# Designing a nanobody against SUMO1

The target is small ubiquitin-related modifier 1 (SUMO1).

Target sequence: MSDQEAKPSTEDLGDKKEGEYIKLKVIGQDSSEIHFKVKMTTHLKKLKESYCQRQGVPMNSLRFLFEGQRIADNHTPKELGMEEEDVIEVYQEQTGGHSTV

Starting nanobody, numbered sequentially rather than by an antibody scheme: QVQLQESGGGLVQPGSSLRLSCAASGFTFDEYAMHWVRQAPGKGPEWVSSIDPGGKYINYATSVKGRFSISRDNPSKTLYLQMNSLRPEDSAVYYCAASEIIILPPTTIGFDYRGQGTQVTVSS

A model of the two together, with the target as the first chain:
Amino acid sequence: MSDQEAKPSTEDLGDKKEGEYIKLKVIGQDSSEIHFKVKMTTHLKKLKESYCQRQGVPMNSLRFLFEGQRIADNHTPKELGMEEEDVIEVYQEQTGGHSTV
Amino acid sequence: QVQLQESGGGLVQPGSSLRLSCAASGFTFDEYAMHWVRQAPGKGPEWVSSIDPGGKYINYATSVKGRFSISRDNPSKTLYLQMNSLRPEDSAVYYCAASEIIILPPTTIGFDYRGQGTQVTVSS
């Protein structure tokens, strides 16, 4: 389980159509796919909010991963190196035992 | 402060044309995707069309493709829907909506802003 040297398939993010929307695939635990067209500079909070609203769940109940990395609200596709047809995986948020009541 | 105001609806005969307008204010119009959604009596909302902020990427519902044309004028902050060859089944309240993102399959929820609607009635 020490495959840390796997290189991403390409470094070429010059997709000839700079500034256009890219399509991202968001895959839920039920294998359903919802596709999102976003700008490379869109804060991904909007994607996460839209997905949660469509699924009828609270924003804080899900975590969104890209290539194993958790997507924060202020992340953008550009910052994360996302490309057309990239996949975002959605999981239930883990419940911690350290609540602040 | 955000407002989307639709206009241009009315009562027309089948085969007629109408042009709907949506005047926007209170947000940076040219950074948002814009949408038309319609709702007929006794039915749920139906997505009609979307257009990206730059006006380059446009999608239509199969039921209107070839008859309707979406457009936008960013300097005047106005969205349009040209509706040709109208049919009785096109009768509905038409809403304009705005979002930073586009969701597929098309959705009728999750928009950042939505207007009050304009009535289109196509009757023989």

All structures and binding outcomes here are computed predictions, not measurements.

## The target's Lys46 and Lys37

Q: Binder residues Glu100 and Asp112, in CDR3, both form salt bridges with target Lys46. Glu100 also rests against that lysine and makes a backbone hydrogen bond to target Tyr21. Does E100D+D112R compromise recognition of the target?

A: Yes, predicted recognition is severely compromised, and no reliable pose emerges. Shortening one acid and making the other positive probably leaves the lysine poorly paired, though the effects cannot be separated. The starting design remains the reference, the best so far, on which each round builds.

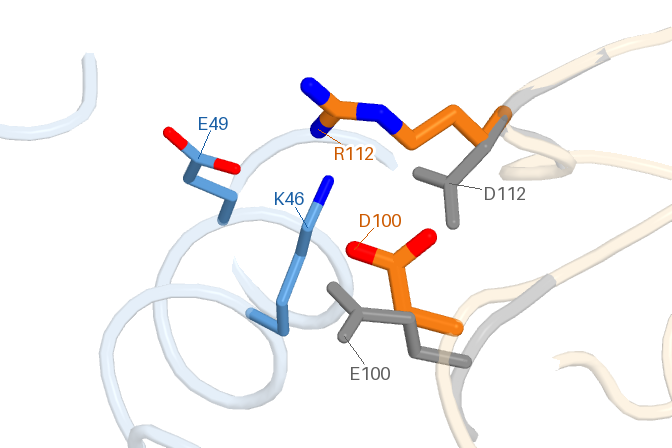
E100D+D112R overlaid on the earlier pose near target Lys46 and Glu49, with old side chains gray, new ones orange and target residues blue. Each close-up shows one of several predicted models, with close polar atoms joined by dashes; the text counts only contacts that most of the models share.

Q: Binder Tyr57, in CDR2, has no stable contact with the target. Is Y57V likely to make the binder stickier?

A: No, predicted binding is about unchanged. Valine only grazes target Lys37, so little seems gained or lost. The reference keeps tyrosine.

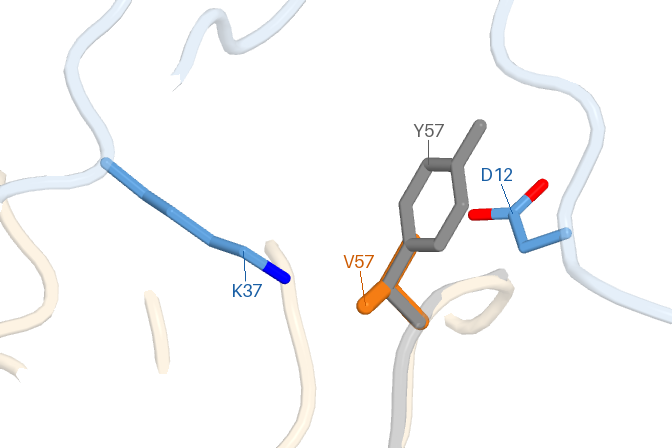
Y57V near target Asp12 and Lys37.

Q: Suppose Y57R+D112A were present, replacing that unengaged tyrosine and an acid paired with target Lys46. Would the nanobody become a poorer binder?

A: Yes, it is predicted to be poorer. Ala112 loses the salt bridge, while Arg57 lies against target Leu13 and brings positive charge close to target Lys37. The pose shifts, and binder Ile102 now packs against that lysine. Lost attraction and added repulsion may both contribute.

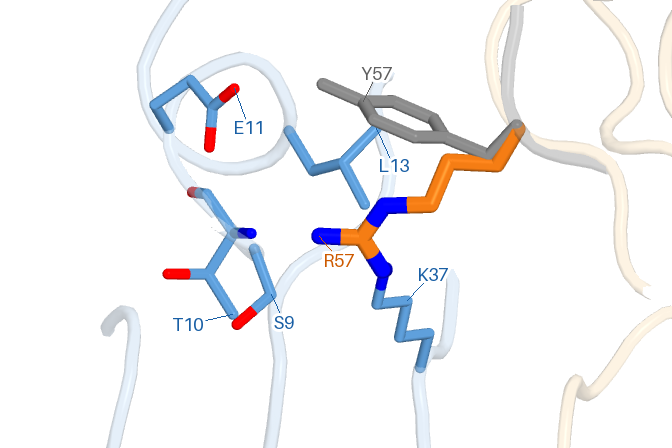
Y57R near target Glu11, Leu13 and Lys37.

## The CDR3 core and target Tyr21

Q: Binder Ile102 rests against target Tyr21 and shares a backbone-to-backbone hydrogen bond with target Lys37. Is binding preserved, improved or reduced following I102Y?

A: Reduced, in the prediction. Tyr102 keeps the backbone bond but leaves target Tyr21 to lie against target Lys37, as binder Tyr57 now does too. Isoleucine's branched shape may suit this site better than a broad ring.

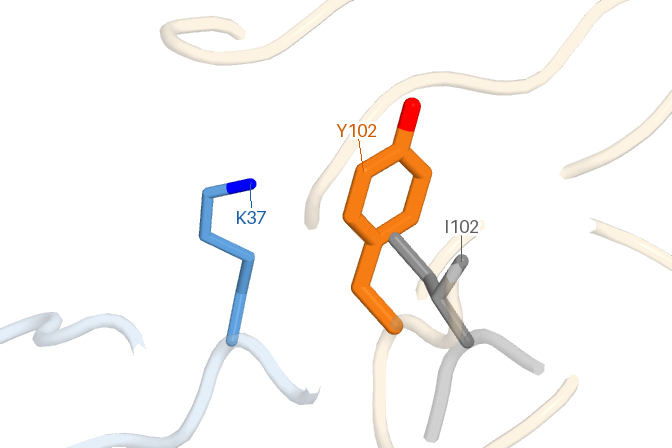
I102Y beside target Lys37.

Q: Binder Lys56 makes no lasting contact, whereas binder Ile101 nestles against target Phe36, Val38 and Lys46. Is K56H+I101Q likely to strengthen binding?

A: No, it is predicted to weaken binding greatly, and the complex cannot be modelled with confidence. A polar amide probably suits this largely hydrophobic patch poorly, although I101Q is not tested alone.

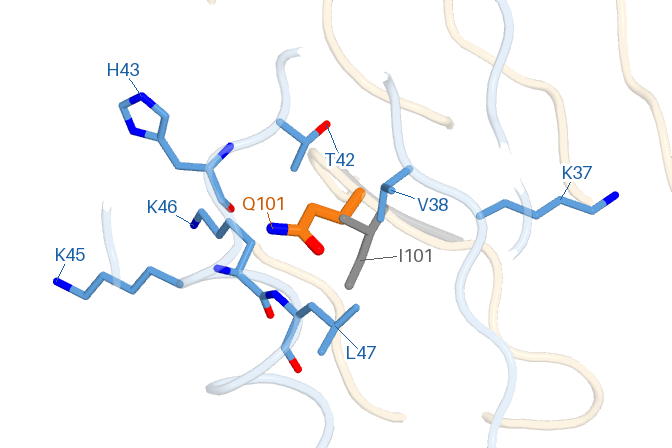
I101Q overlaid on the earlier pose near target Val38, Thr42, Lys46 and Leu47.

Q: Binder Ala33, in CDR1, just brushes target Tyr21. Is the interaction likely to be reinforced by A33W?

A: No, it is predicted to be badly undermined. Tryptophan does press against target Tyr21, but binder Pro105 loses its backbone hydrogen bond to target Arg54. The extra bulk may disturb how CDR3 sits.

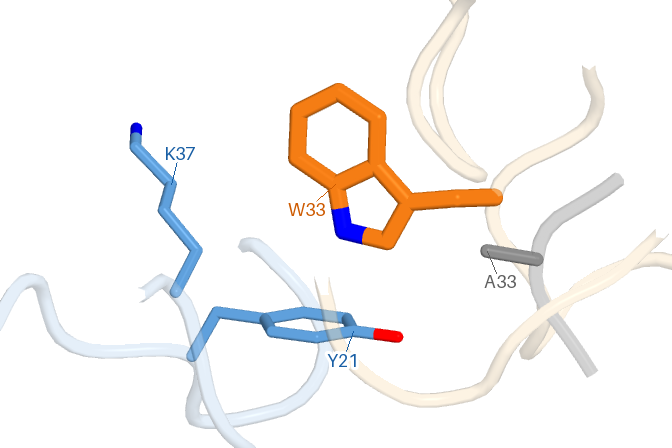
A33W beside target Tyr21 and Lys37.

Q: Binder Ile102 contacts target Tyr21 and pairs with the backbone of target Lys37. Does I102L compromise recognition?

A: Yes, predicted recognition is compromised. Leucine keeps both interactions and adds packing against target Lys37, so the contacts do not explain the loss. Isoleucine branches closer to the main chain, which may favor the extended shape needed for backbone pairing.

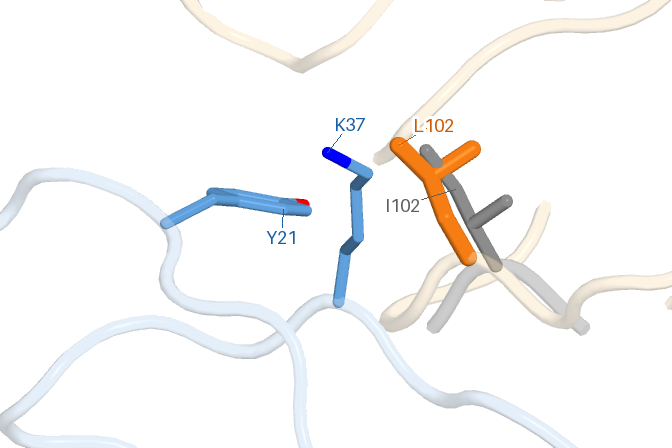
I102L beside target Tyr21 and Lys37.

## Around target Lys39 and Arg54

Q: Binder Pro53 lies against target Tyr21, and binder Ile109 skims target Gln53 and Arg54. Is P53D+I109V likely to make the binder stickier?

A: Yes, it is predicted to be stickier, and it becomes the reference. Asp53 keeps the tyrosine contact and adds a salt bridge to target Lys39, while binder Asp52 also settles against target Tyr21. Val109 has no stable contact. The new charge pair is a plausible cause, but neither substitution is isolated.

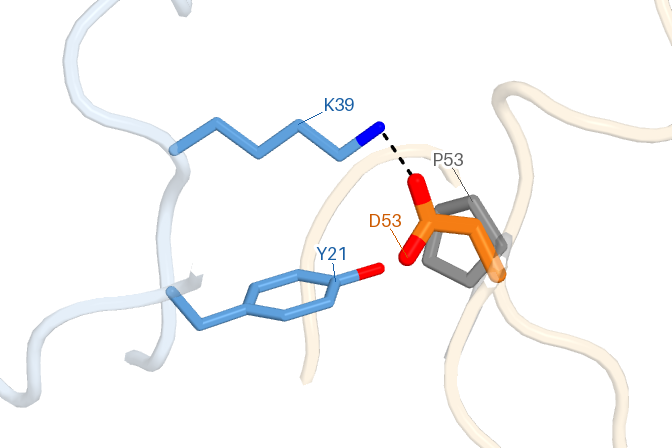
P53D beside target Tyr21 and Lys39.

Q: Binder Thr107 makes only glancing contact with target Arg54. Suppose T107S were present. Would the nanobody become a poorer binder?

A: No, a better one by prediction, and T107S joins the reference. Serine still only grazes the arginine, but binder Ile103 now meets target Ser50, and binder Val109 meets target Arg54. Removing a methyl group may let the loop settle against the target's helix.

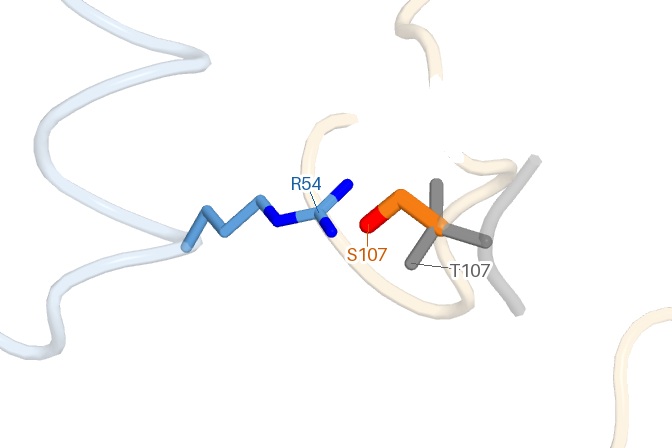
T107S beside target Arg54.

Q: Binder Ile102 engages target Tyr21 and the backbone of target Lys37, while binder Val109 leans on target Arg54. Is binding preserved, improved or reduced following I102N+V109L?

A: Predicted binding is sharply reduced, and no dependable pose is found. Polar asparagine may be a poor replacement for a hydrophobic group against the tyrosine ring, though the larger Leu109 could also contribute.

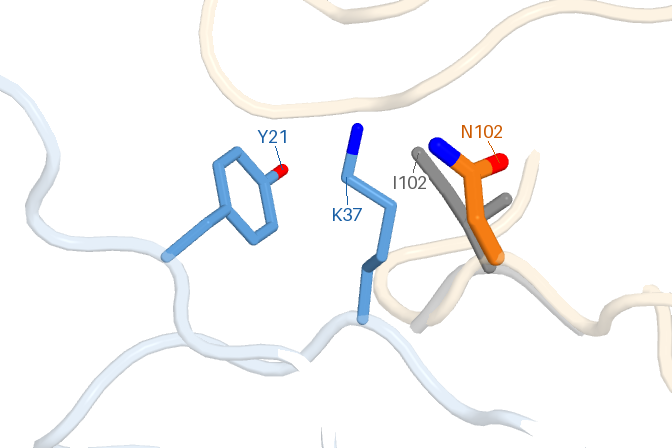
I102N near target Tyr21 and Lys37.

Q: Binder Asp53 touches target Tyr21 and pairs with target Lys39, while binder Ser107 brushes target Arg54. Is D53A+S107R likely to strengthen binding?

A: No, much weaker binding is predicted. Ala53 loses the salt bridge and scarcely reaches either partner, and Arg107 lies against the like-charged target Arg54. Binder Ile102, Ile103 and Val109 lose their packing with target Tyr21, Ser50 and Arg54, respectively. Both substitutions probably worsen the match to this positive surface.

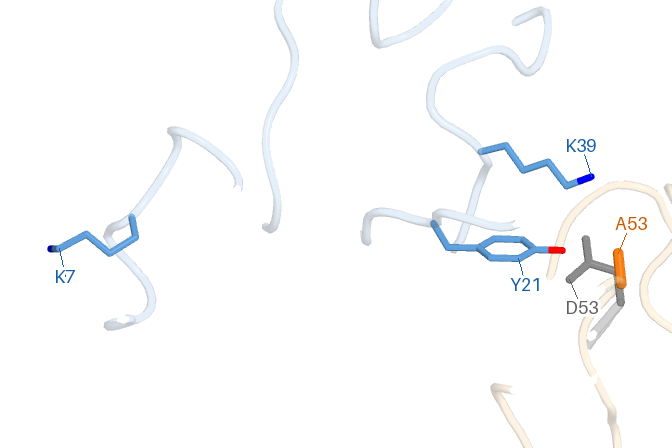
D53A near target Lys7, Tyr21 and Lys39.

Q: Binder Tyr57 now lightly touches target Lys37, as binder Pro106 does target Arg54. Is the interaction likely to be reinforced by Y57F+P106G?

A: Yes, reinforcement is predicted, and both substitutions enter the reference. Phe57 lies against target Lys37, and Gly106 takes over binder Pro105's backbone hydrogen bond to target Arg54. Binder Glu31 gains a backbone bond to target Lys39 and binder Leu104 reaches target Lys23, though binder Glu100 stops packing against target Lys46. Phenylalanine may suit lysine's hydrocarbon stem, and glycine may relax the loop, but their shares are unknown.

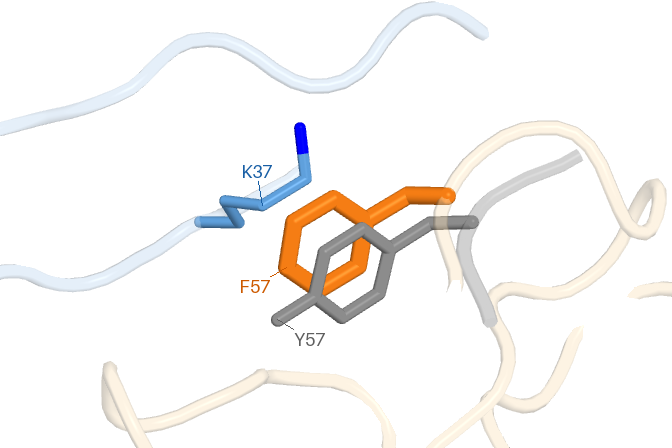
Y57F beside target Lys37.

## Along the target's strands and helix

Q: Binder Ala33 skims target Tyr21, while binder Ile102 touches target Tyr21 and Lys37 and pairs with the latter's backbone. Does A33L+I102M compromise recognition?

A: Yes, severely, according to the prediction. Leu33 presses on target Tyr21, Met102 retains only the backbone bond, and binder Gly106 loses its bond to target Arg54. As with A33W, bulk at position 33 may displace CDR3, though methionine may also fit poorly.

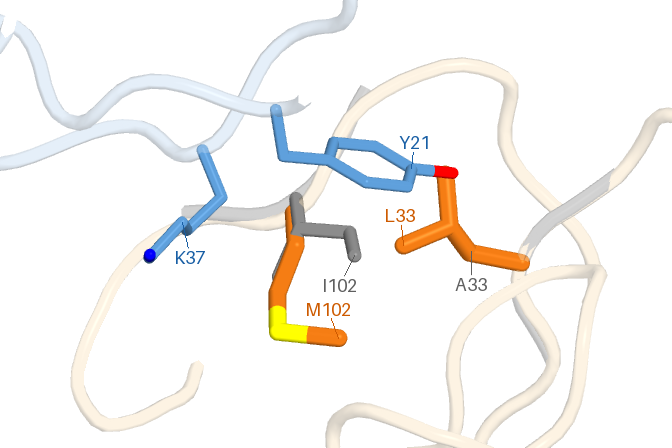
A33L+I102M near target Tyr21 and Lys37.

Q: Binder Leu104 contacts target Lys23, His35 and Lys37 and pairs with the histidine's backbone. Binder Gly110 makes a backbone hydrogen bond to target Gln53. Is L104I+G110Y likely to make the binder stickier?

A: No, it is expected to be far less sticky. Ile104 loses only target Lys23. Tyr110 trades the backbone bond for a hydrogen bond to target Glu49 and packing against target Glu49, Ser50 and Gln53. Binder Ile102 and Ile103 stop packing against target Lys37 and Ser50, respectively, and binder Gly106 loses its bond to target Arg54. The ring may wedge the loop off the helix, but neither substitution is tested separately.

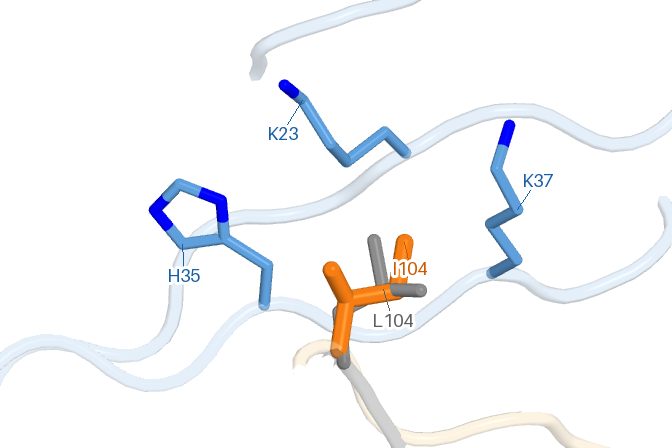
L104I near target Lys23, His35 and Lys37.

Q: Binder Asp53 touches target Tyr21 and pairs with target Lys39, while binder Gly106 bonds to target Arg54. Suppose D53P+G106P restored both prolines. Would the nanobody become a poorer binder?

A: Yes, a far poorer one by prediction. Pro53 keeps the tyrosine contact without the salt bridge, and Pro106 merely grazes the arginine. Backbone bonds return from binder Glu100 to target Tyr21 and from binder Pro105 to target Arg54, but binder Asp52, Ile103 and Leu104 lose target Tyr21, Ser50 and Lys23, respectively. Lost charge pairing and a stiffer loop may both matter.

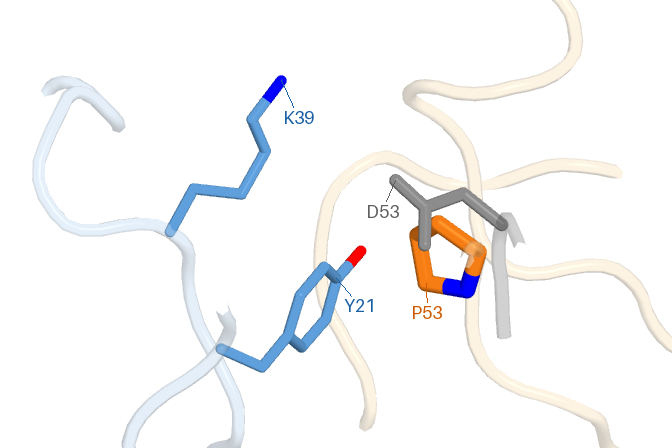
D53P near target Tyr21 and Lys39.

Q: Binder Gly110 hydrogen-bonds through its backbone to target Gln53. Is binding preserved, improved or reduced following G110N?

A: Computed binding is greatly reduced. Asn110 meets target Ser50 but loses that bond, and binder Val109 also leaves target Gln53, although binder Glu100 regains its backbone bond to target Tyr21. Together with the Tyr110 round, this suggests little room for a side chain beside the helix.

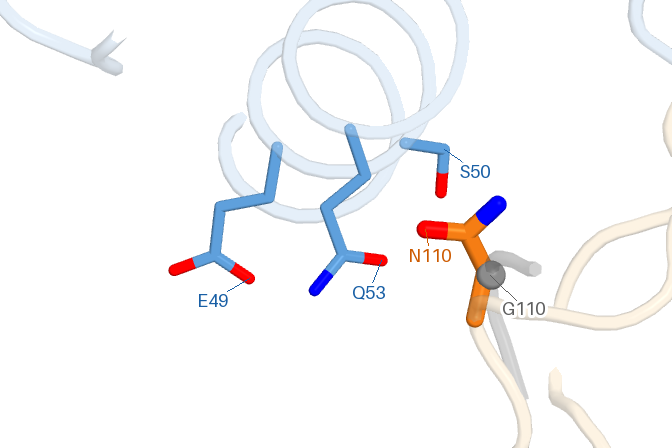
G110N near target Glu49, Ser50 and Gln53.

Q: Binder Asp52 rests on target Tyr21, and binder Leu104 spans target Lys23, His35 and Lys37. Is D52L+L104S likely to strengthen binding?

A: No, a large weakening is predicted. Leu52 contacts target Glu18 and Tyr21, while Ser104 keeps its packing and backbone bond with target His35 but loses both lysines. Binder Phe57, Ile102 and Gly106 lose interactions with target Lys37, Tyr21 and Arg54, respectively, although binder Ile101 reaches target Leu47 and binder Ser107 bonds to target Arg54. Serine is probably too small to cover the lysine stems, and removing an acid may add to the cost.

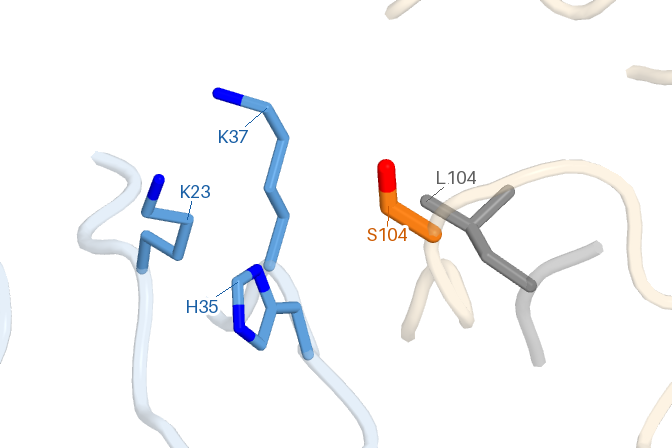
L104S near target Lys23, His35 and Lys37.

Q: Binder Asp53 and Ile102 both touch target Tyr21. The first also pairs with target Lys39, and the second packs and bonds with target Lys37. Is the interaction likely to be reinforced by D53L+I102Y?

A: No, the modelled interaction is heavily undermined. Leu53 touches both partners but cannot form a salt bridge, Tyr102 again leaves target Tyr21, and binder Ile103 loses target Ser50. I102Y alone is unfavorable in an earlier round, and the missing charge probably compounds that.

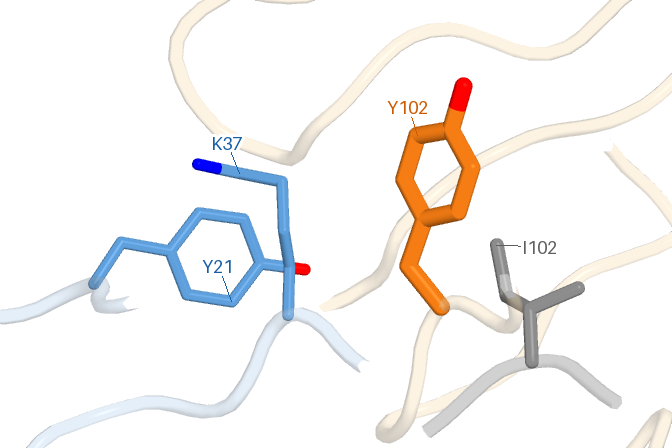
I102Y near target Tyr21 and Lys37.

## The whole interface

The best design carries Y57F+P53D+P106G+T107S+I109V. It is predicted to bind far better than the start, with a confidently modelled interface.

Final sequence: QVQLQESGGGLVQPGSSLRLSCAASGFTFDEYAMHWVRQAPGKGPEWVSSIDDGGKFINYATSVKGRFSISRDNPSKTLYLQMNSLRPEDSAVYYCAASEIIILPGSTVGFDYRGQGTQVTVSS

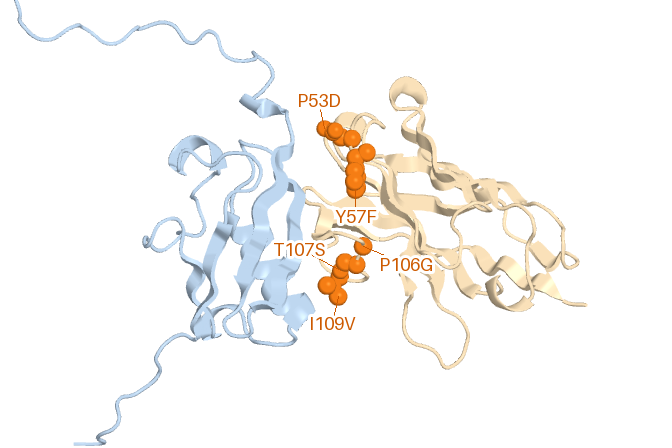
The final complex, with the target pale blue, the binder pale orange and side chains that differ from the start as orange spheres.

The predictions favor a hydrophobic CDR3 stretch, binder Ile101 to Leu104, that pairs with the backbone of target His35 and Lys37 and covers the surface around target Tyr21, Phe36 and Val38. Shape appears to matter, since even leucine falls short of isoleucine at binder position 102.

Around this core, they favor acids at binder positions 53 and 112, facing target Lys39 and Lys46, and small residues near the helix: binder Gly106, Ser107 and Gly110. Binder Phe57 and Val109 add packing, though, like Asp53 and Gly106, they enter only in paired substitutions. The predictions disfavor polar replacements in the core, positive charges near target Lys37, Lys46 or Arg54, and bulk at binder positions 33 and 110, even when it adds local contacts.